The target is a DUF5678 domain-containing protein from Sphingomonadales.

Target sequence: MASGTRNIRMLISQDCFAFLANAMCEFSKKTARFQSLRATVQHACSSASSMEIARADLDRFLAEYPVEGKVKVWLEVGADWLDDYDTFRRKVAQVGGKPVQDKAVIPFLIHLAQVRGVF

Starting minibinder sequence: SPEENLRRIIEELIGLEEAYARLMIEMAKAGISFEDADEIFRMFQNEDLEGFKEFLKRQPEISEEDKRALIELAKEVVERMKRYQALRQ

Predicted complex (target, then binder):
């Protein structure tokens, strides 16, 4: 069964924006190609979404990176990786013991990809 | 020489990182979202600076001065990536 796409619209902090932009830049440098936020998150999803999540790491990351802000970010999760992303989002919510927003999930996924060294 | 080629790669990476960061900052200041940046980055990958100019024409909230600055940054980023790609093979 093919899933549709998911369009994520979020308002994030300057620090969170800089964090995401840095990941985009690193991925672009590694591949010698311009890499969008979508491509960067998709790569992180395929590379790191299956990693085990330690509650302490999740709590530390969310405390260190408050995401609330005024920088507008739009991101489309493509049909070909939507199921993986949704599975990861549910895992984050399960580990954290509460529902989570995409604007917390996406930077944490990038964080895990950085830990795995895929950028 | 191999050492000269490595120096060139490092120099282009430093320059690309600086230009990329400036472009991202200026696009954010101008109100260009990450979704619009996806379209713009596809234009840059195809060296389609004319498409970027047309995108900016559709943004009446951006001043002509800011549009010119964005175009110059985009030219620099595209040229630095192109040189970097050539060095990487």
């Amino acid at each position: 069964m093919a899933s549709g796409t998911r369009n994520i619209r979020m308002l994030i902090s300057q620090d969170c924006f800089a964090f995401l932009a840095n990941a985009m830049c690193e991925f672009s440098k590694k591949t010698a190609r311009f890499q969008s936020l979508r491509a960067t998150v998709q790569h992180a999803c395929s590379s790191a979404s299956s990693m085990e999540i330690a509650r302490a790491d999740l709590d530390r990351f969310l405390a260190e990176y408050p995401v609330e802000g005024k920088v507008k970010v739009w991101l489309e999760v493509g049909a070909d990786w939507l199921d993986d992303y949704d599975t990861f989002r549910r895992k984050v919510a399960q580990v954290g013991g509460k529902p989570v927003q995409d604007k917390a999930v996406i930077p944490f996924l990038i964080h895990l990809a950085q830990v795995r060294g895929v950028f | 020489s191999p050492e000269e080629n490595l120096r060139r790669i490092i120099e282009e990476l430093i320059g690309l990182e600086e230009a990329y960061a400036r472009l991202m900052i200026e696009m954010a200041k101008a109100g260009i979202s990450f979704e619009d940046a996806d379209e713009i980055f596809r234009m840059f990958q195809n060296e389609d600076l004319e498409g970027f100019k047309e995108f900016l024409k559709r943004q009446p909230e951006i001043s002509e001065e800011d549009k010119r600055a964005l175009i110059e940054l985009a030219k620099e980023v595209v040229e630095r990536m192109k040189r970097y790609q050539a060095l990487r093979q």

All structures and outcomes described here were predicted by a model, and none was measured in an experiment.

## Step 1: V78A

Binder Val78, in helix 4, only grazed target Phe34 before it was shortened to alanine. The result was a predicted loss against the starting design, which remained the parent. The variant could not be placed reliably on the target. So marginal a contact hardly explains the loss, though the valine may have helped the binder's own helices fit together.

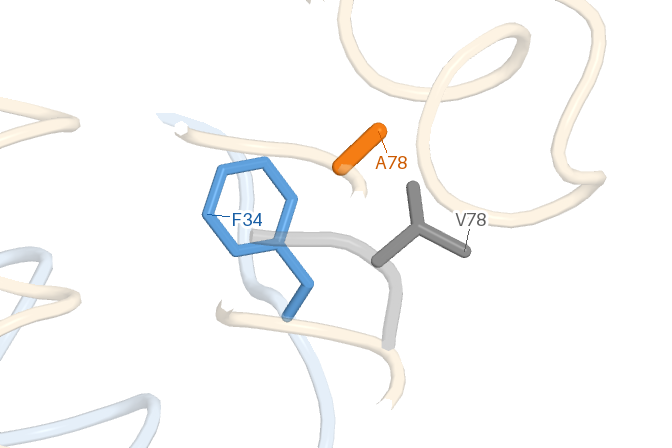
V78A beside target Phe34, with the old side chain in gray, the new one in orange and the target in blue. Each close-up shows one of several predicted models, with close polar atoms joined by dashes; the text counts only contacts that most of the models share.

## Step 2: M81F

Met81, also in the binder's helix 4, lay against target Ala32 and Phe34. With phenylalanine in its place, predicted affinity fell. The model gave no dependable binding geometry, but a rigid ring may fit less easily against this target loop than a flexible methionine.

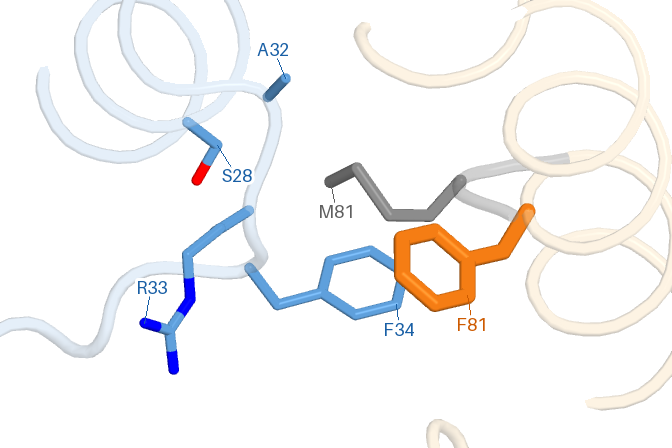
M81F with target Ser28, Ala32, Arg33 and Phe34.

## Step 3: F34L

The binder has its own Phe34, in a loop, where it touched target Phe17, Met24, Leu37 and Val73. The leucine variant was less likely to bind, by the model, and its position on the target was uncertain. Leucine is hydrophobic too, but it probably could not cover this nonpolar patch as the larger, flat ring did.

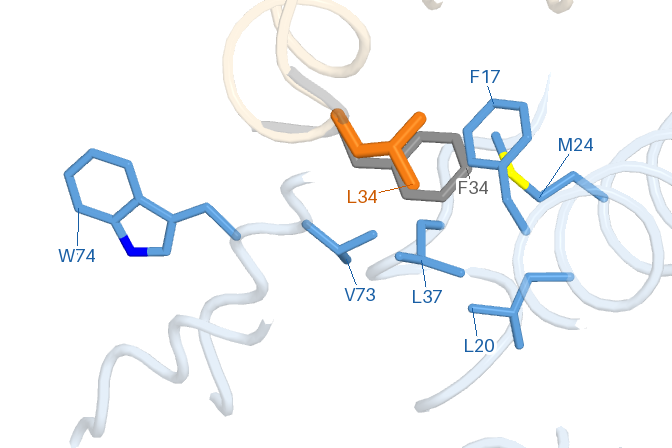
F34L among target Phe17, Leu20, Met24, Leu37, Val73 and Trp74.

## Step 4: Q45S

Serine replaced binder Gln45, a helix 2 residue that formed a hydrogen bond to the backbone of target Phe34. Predicted affinity stayed about level, and the parent was kept. No trustworthy complex emerged to show what the shorter side chain did, although the result suggests that the original hydrogen bond contributed little.

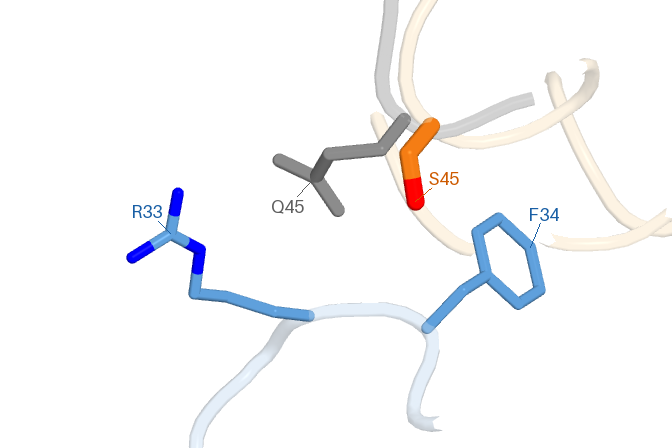
Q45S near target Arg33 and Phe34.

## Step 5: F41N

Binder Phe41, in helix 2, rested on target Met24, Phe34 and Gln35. Changing it to asparagine gave a design that was inferior by the score. Its contacts could not be assigned with confidence, but a small polar amide would plausibly give up much of the nonpolar contact that the ring provided in this parent.

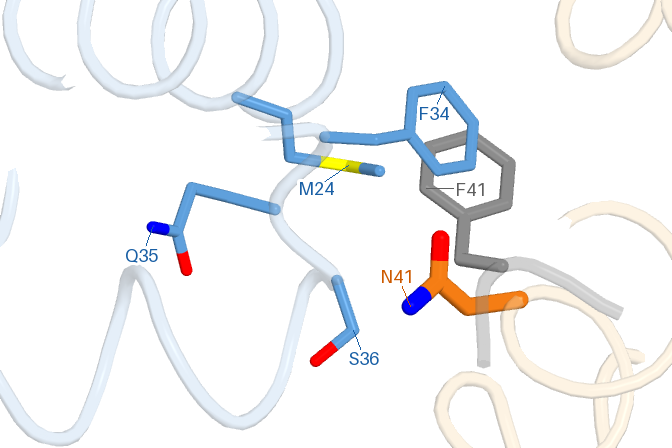
F41N with target Met24, Phe34, Gln35 and Ser36.

## Step 6: Q85F

In helix 4, binder Gln85 touched target Ala32 and hydrogen-bonded to its backbone. The phenylalanine variant was expected to be a weaker binder, and the model did not settle on a placement for it. A phenylalanine side chain cannot make that hydrogen bond, so either the missing bond or the added bulk could have been responsible.

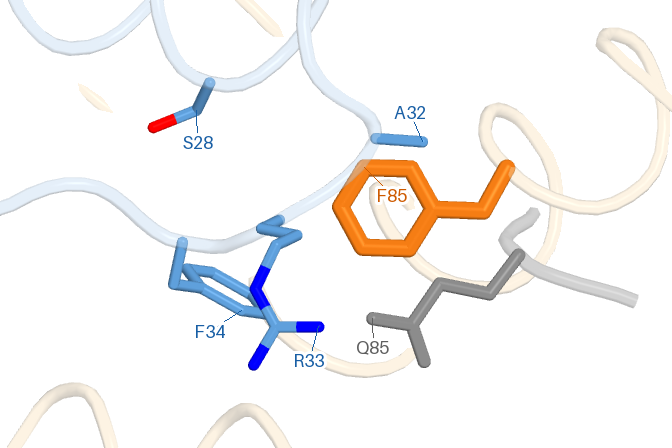
Q85F alongside target Ser28, Ala32, Arg33 and Phe34.

## Step 7: M81A

This substitution cut binder Met81, which contacted target Ala32 and Phe34, back to a methyl group. Predicted affinity dropped, with no reliable picture of the complex. Since both a bulkier and a smaller residue fared worse, methionine seemed to offer a suitable combination of reach and flexibility here.

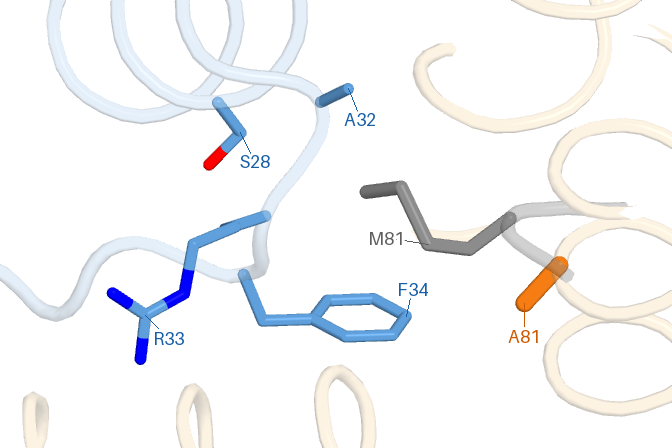
M81A laid onto the parent's pose, with target Ser28, Ala32, Arg33 and Phe34.

## Step 8: F44V

Binder Phe44, in helix 2, met the side of the interface formed by target Phe34. Substituting valine brought a predicted loss and left the binding geometry unresolved. Valine is shorter, and its branch close to the backbone suits helices poorly, so either property might have mattered.

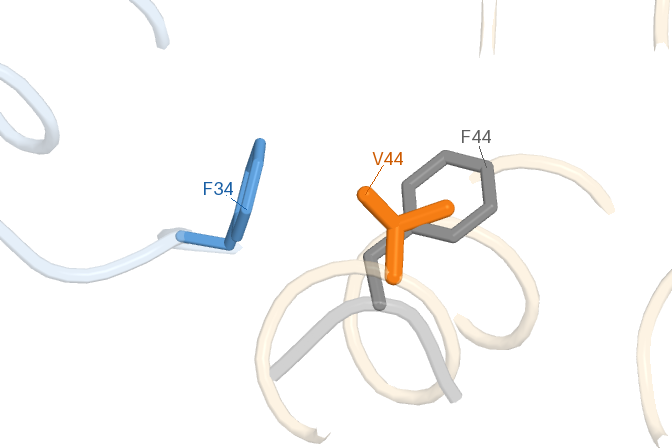
F44V superimposed on the parent's pose, next to target Phe34.

## Step 9: F44L

The same binder residue, Phe44, with its contact to target Phe34, was changed to leucine. This variant was inferior to the parent by the score and also lacked a convincing placement. Leucine is comfortable in helices, so the two results together pointed to the missing aromatic ring more than to helix preference.

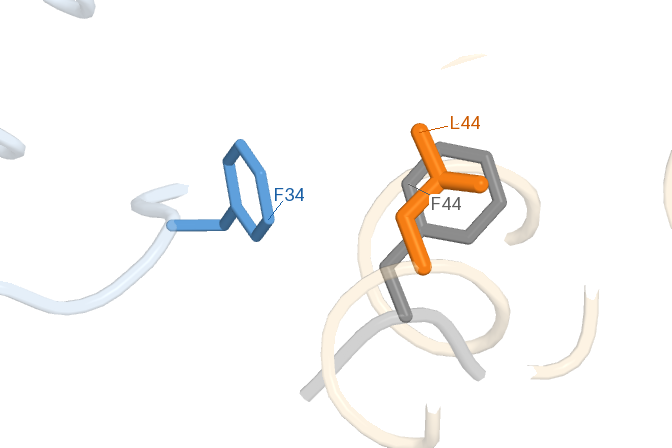
F44L next to target Phe34.

## Step 10: F34W

Tryptophan took the place of binder Phe34, the loop residue that sat against target Phe17, Met24, Leu37 and Val73. By the model, the design became less likely to bind. Its new contacts were too uncertain to read. Taken with the leucine result, this suggested that the patch selects for size and shape, and that being aromatic or hydrophobic is not enough.

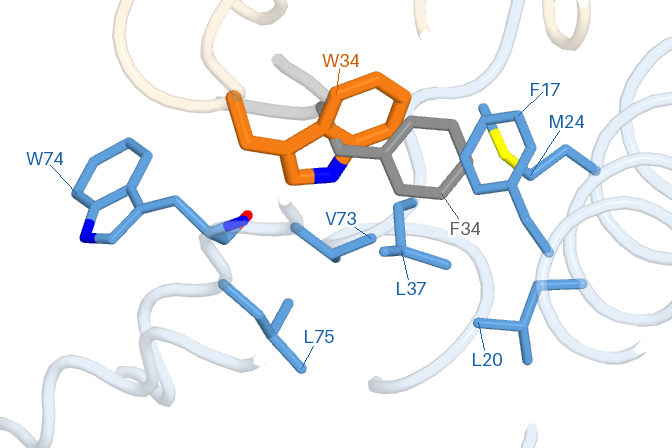
F34W among target Phe17, Leu20, Met24, Leu37, Val73, Trp74 and Leu75.

## Step 11: A37P

Binder Ala37, near the beginning of helix 2, had no consistent contact with the target. Replacing it with proline produced a large predicted gain, and the variant became the new parent.

Pro37 lay against target Trp74, and the binder shifted on the target. In helix 1, binder Leu13 left target Lys29 for target Ala32, Arg33 and Phe34. Binder Glu17 lost its salt bridge to target Lys29, and binder Tyr20 lost contact with target Cys25.

Proline rings often stack well on aromatic side chains, and proline restricts the backbone in a way that the first turn of a helix can accommodate. It may therefore have both supplied a contact and steadied the neighboring binder loop. Those effects could not be separated from the wider rearrangement.

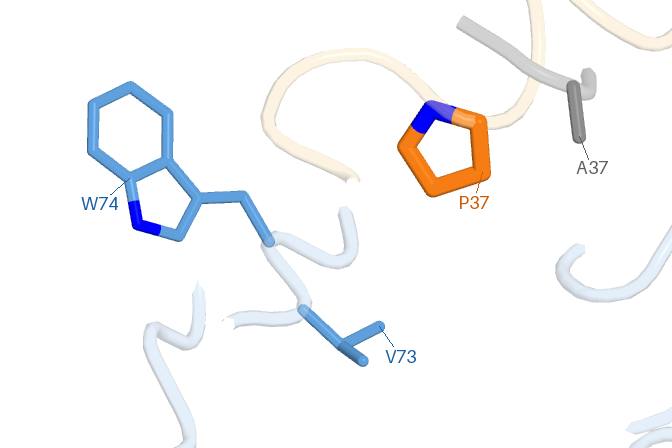
A37P with target Val73 and Trp74.

## Step 12: I32V

In the parent now carrying A37P, binder Ile32 was a loop residue with no lasting hold on the target. Trimming it to valine left predicted affinity essentially unchanged, and the substitution was not retained. Valine made no regular target contact either, so the missing methyl group appeared to be dispensable.

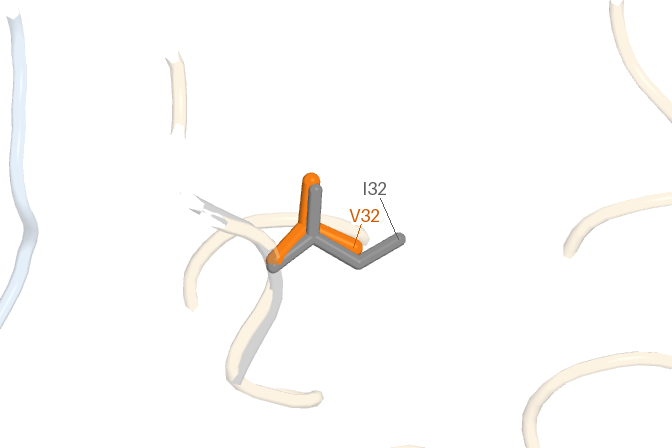
I32V, with no target residue close enough to be drawn.

## Step 13: I62V

Binder Ile62, in another loop, likewise did not engage the target. Its valine variant was about equal by the score, so the parent stood. Val62 also stayed out of the interface, which probably explains why such a conservative change made little difference.

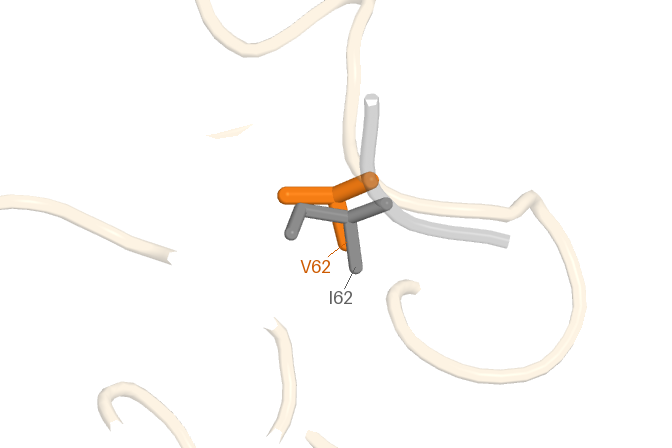
I62V, without any target residue near enough to show.

## Step 14: I10E

Glutamate replaced binder Ile10, a helix 1 residue that just brushed target Ala32. There was neither a clear predicted gain nor a loss, and isoleucine was kept. Glu10 found no stable partner on the target. Elsewhere, binder Phe44 and Gln45 picked up contacts with target Phe34, while binder Leu13 lost that contact and binder Arg88 parted from target Arg33. Position 10 seemed peripheral enough to tolerate a charge.

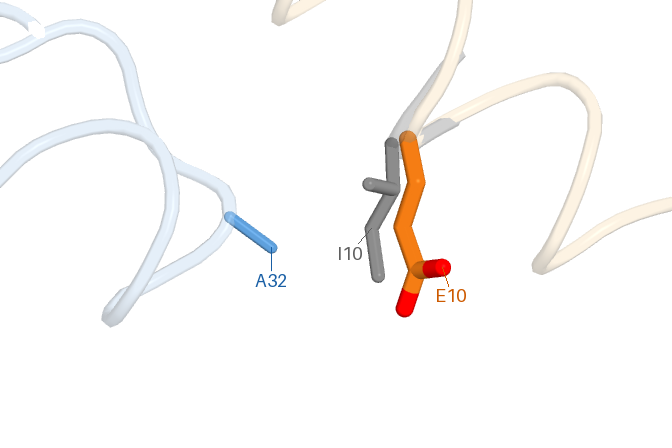
I10E near target Ala32.

## Step 15: F34I

In the shifted parent, binder Phe34 touched target Phe17, Val71 and Val73, and its backbone hydrogen-bonded to the backbone of target Lys72 and Trp74, along a strand. With isoleucine there, predicted affinity fell sharply, and the parent was retained.

Ile34 made only glancing contact with target Trp74, and the backbone hydrogen bonds were gone. Neighboring binder Glu35 lost both its packing and its salt bridge with target Lys72, while binder Lys29 gained a contact with target Gln14. The phenyl ring probably seated the loop where it could pair with the strand, which would explain how a side-chain substitution could remove bonds made by the backbone.

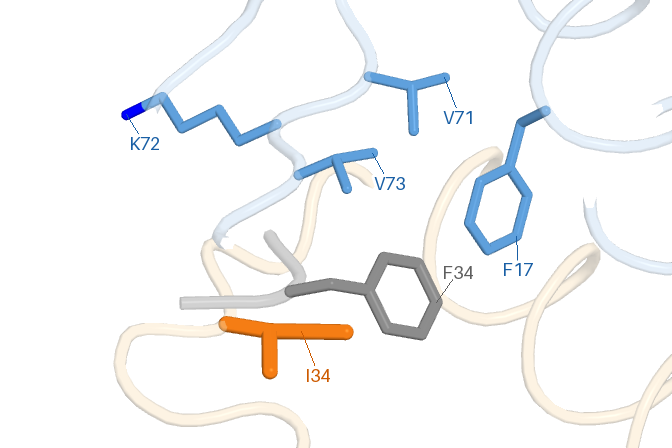
F34I with target Phe17, Val71, Lys72 and Val73.

## Step 16: E17A

Binder Glu17, in helix 1, contacted target Cys25, Ser28 and Phe34 and formed a hydrogen bond with that serine. The alanine variant was expected to be a stronger binder, and it became the parent, carrying E17A/A37P.

Ala17 kept only the contact with target Cys25. Next door, binder Glu18 gained packing and a salt bridge with target Lys29. Binder Phe44 came into contact with target Phe34 as binder Leu13 lost touch with it. Burying a carboxylate means stripping away its water, and the hydrogen bond may not have repaid that cost. Alanine avoids the penalty, favors a helix, and may have made it easier for Glu18 to reach the lysine.

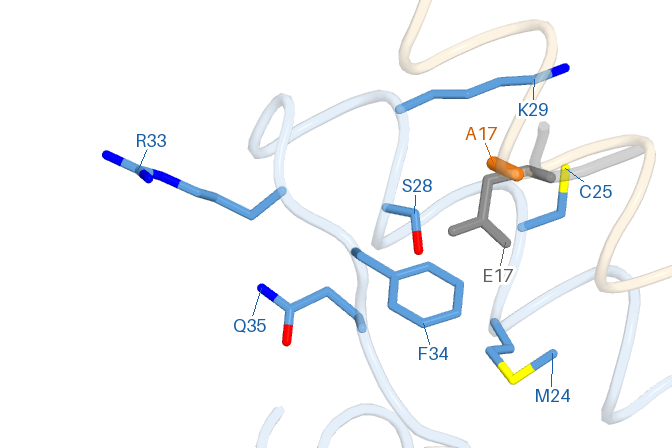
E17A with nearby target residues, including Cys25, Ser28, Lys29 and Phe34.

## Step 17: F41T

Binder Phe41 now lay across target Phe34, Gln35 and Ser36. With threonine instead, the design was about as likely to bind, by the model, and the substitution was not carried forward. Thr41 still reached target Phe34 and Ser36 but not Gln35, and binder Ala21 gained a contact with target Cys25.

The ring thus appeared dispensable in this parent, although asparagine had been a predicted loss in step 5. Threonine's methyl group may have preserved enough packing, or the position may have mattered less once it no longer touched target Met24. Because both the residue and the parent differed, either reading remained possible.

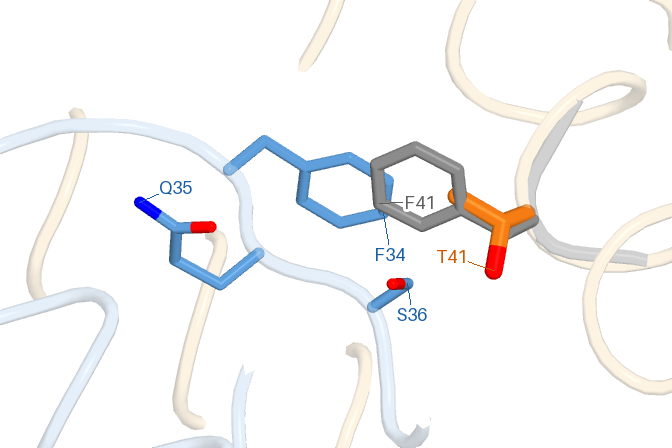
F41T beside target Phe34, Gln35 and Ser36.

## Step 18: L16W

Binder Leu16, in helix 1, leaned on target Phe34 and was enlarged to tryptophan. Predicted affinity held roughly steady, so leucine stayed. Trp16 touched the same target residue. Binder Leu13 and Tyr84 gained contacts with target Phe34, binder Tyr20 and Phe44 lost theirs, and Leu13 also left target Ser28. The larger ring seemed to redistribute the packing without any net benefit.

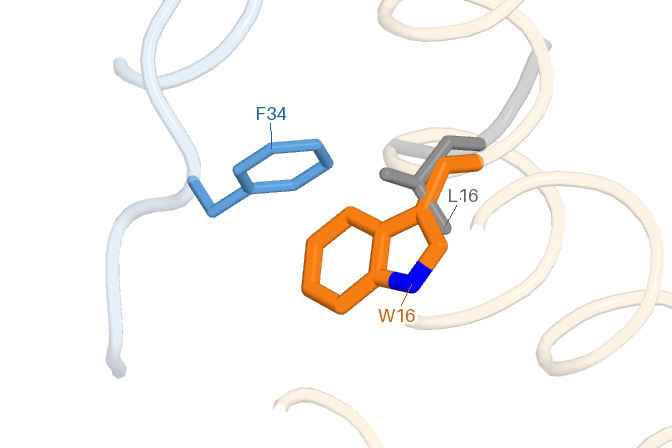
L16W against target Phe34.

## The resulting design and what the predictions favor

The best design overall was E17A/A37P, which was far superior to the start by the score.

Final sequence: SPEENLRRIIEELIGLAEAYARLMIEMAKAGISFEDPDEIFRMFQNEDLEGFKEFLKRQPEISEEDKRALIELAKEVVERMKRYQALRQ

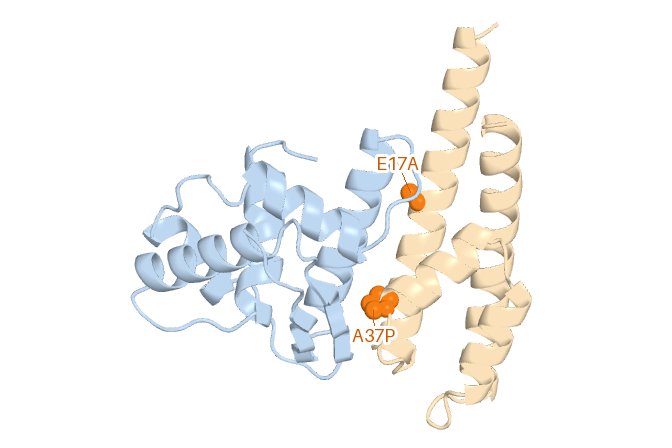
The whole final complex, with the target in pale blue, the binder in pale orange and the E17A/A37P side chains as orange spheres.

The predictions favor a binder loop held against the target strand from Val71 to Trp74. Phenylalanine was preferred at binder position 34, where its ring met target Phe17, Val71 and Val73 and its backbone paired with the strand. Beside it, binder Glu35 formed a salt bridge with target Lys72. Proline at binder position 37 gave the largest predicted gain, but its contact with target Trp74 was not among those of the final complex, so its value may lie mainly in shaping the backbone.

Along helix 1, the predictions favor a small, uncharged residue at binder position 17, facing target Cys25, with binder Glu18 supplying the charge for target Lys29. Target Phe34 was surrounded by mostly hydrophobic binder side chains, including Leu16, Tyr20, Phe41, Phe44 and Met81. Polar contacts completed the modelled interface: binder Asp38 paired with target Arg38, and binder Tyr84 and Arg88 hydrogen-bonded to the backbone of target Ala32, though these binder positions were never varied.

The predictions argue most clearly against replacing binder Phe34, whether with leucine, isoleucine or tryptophan. They also disfavor smaller aliphatic residues at binder position 44, along with F41N, V78A, M81A, M81F and Q85F, all of which were tried only in the starting design. Substitutions at binder positions 10, 32 and 62, at or beyond the edge of the interface, made little predicted difference.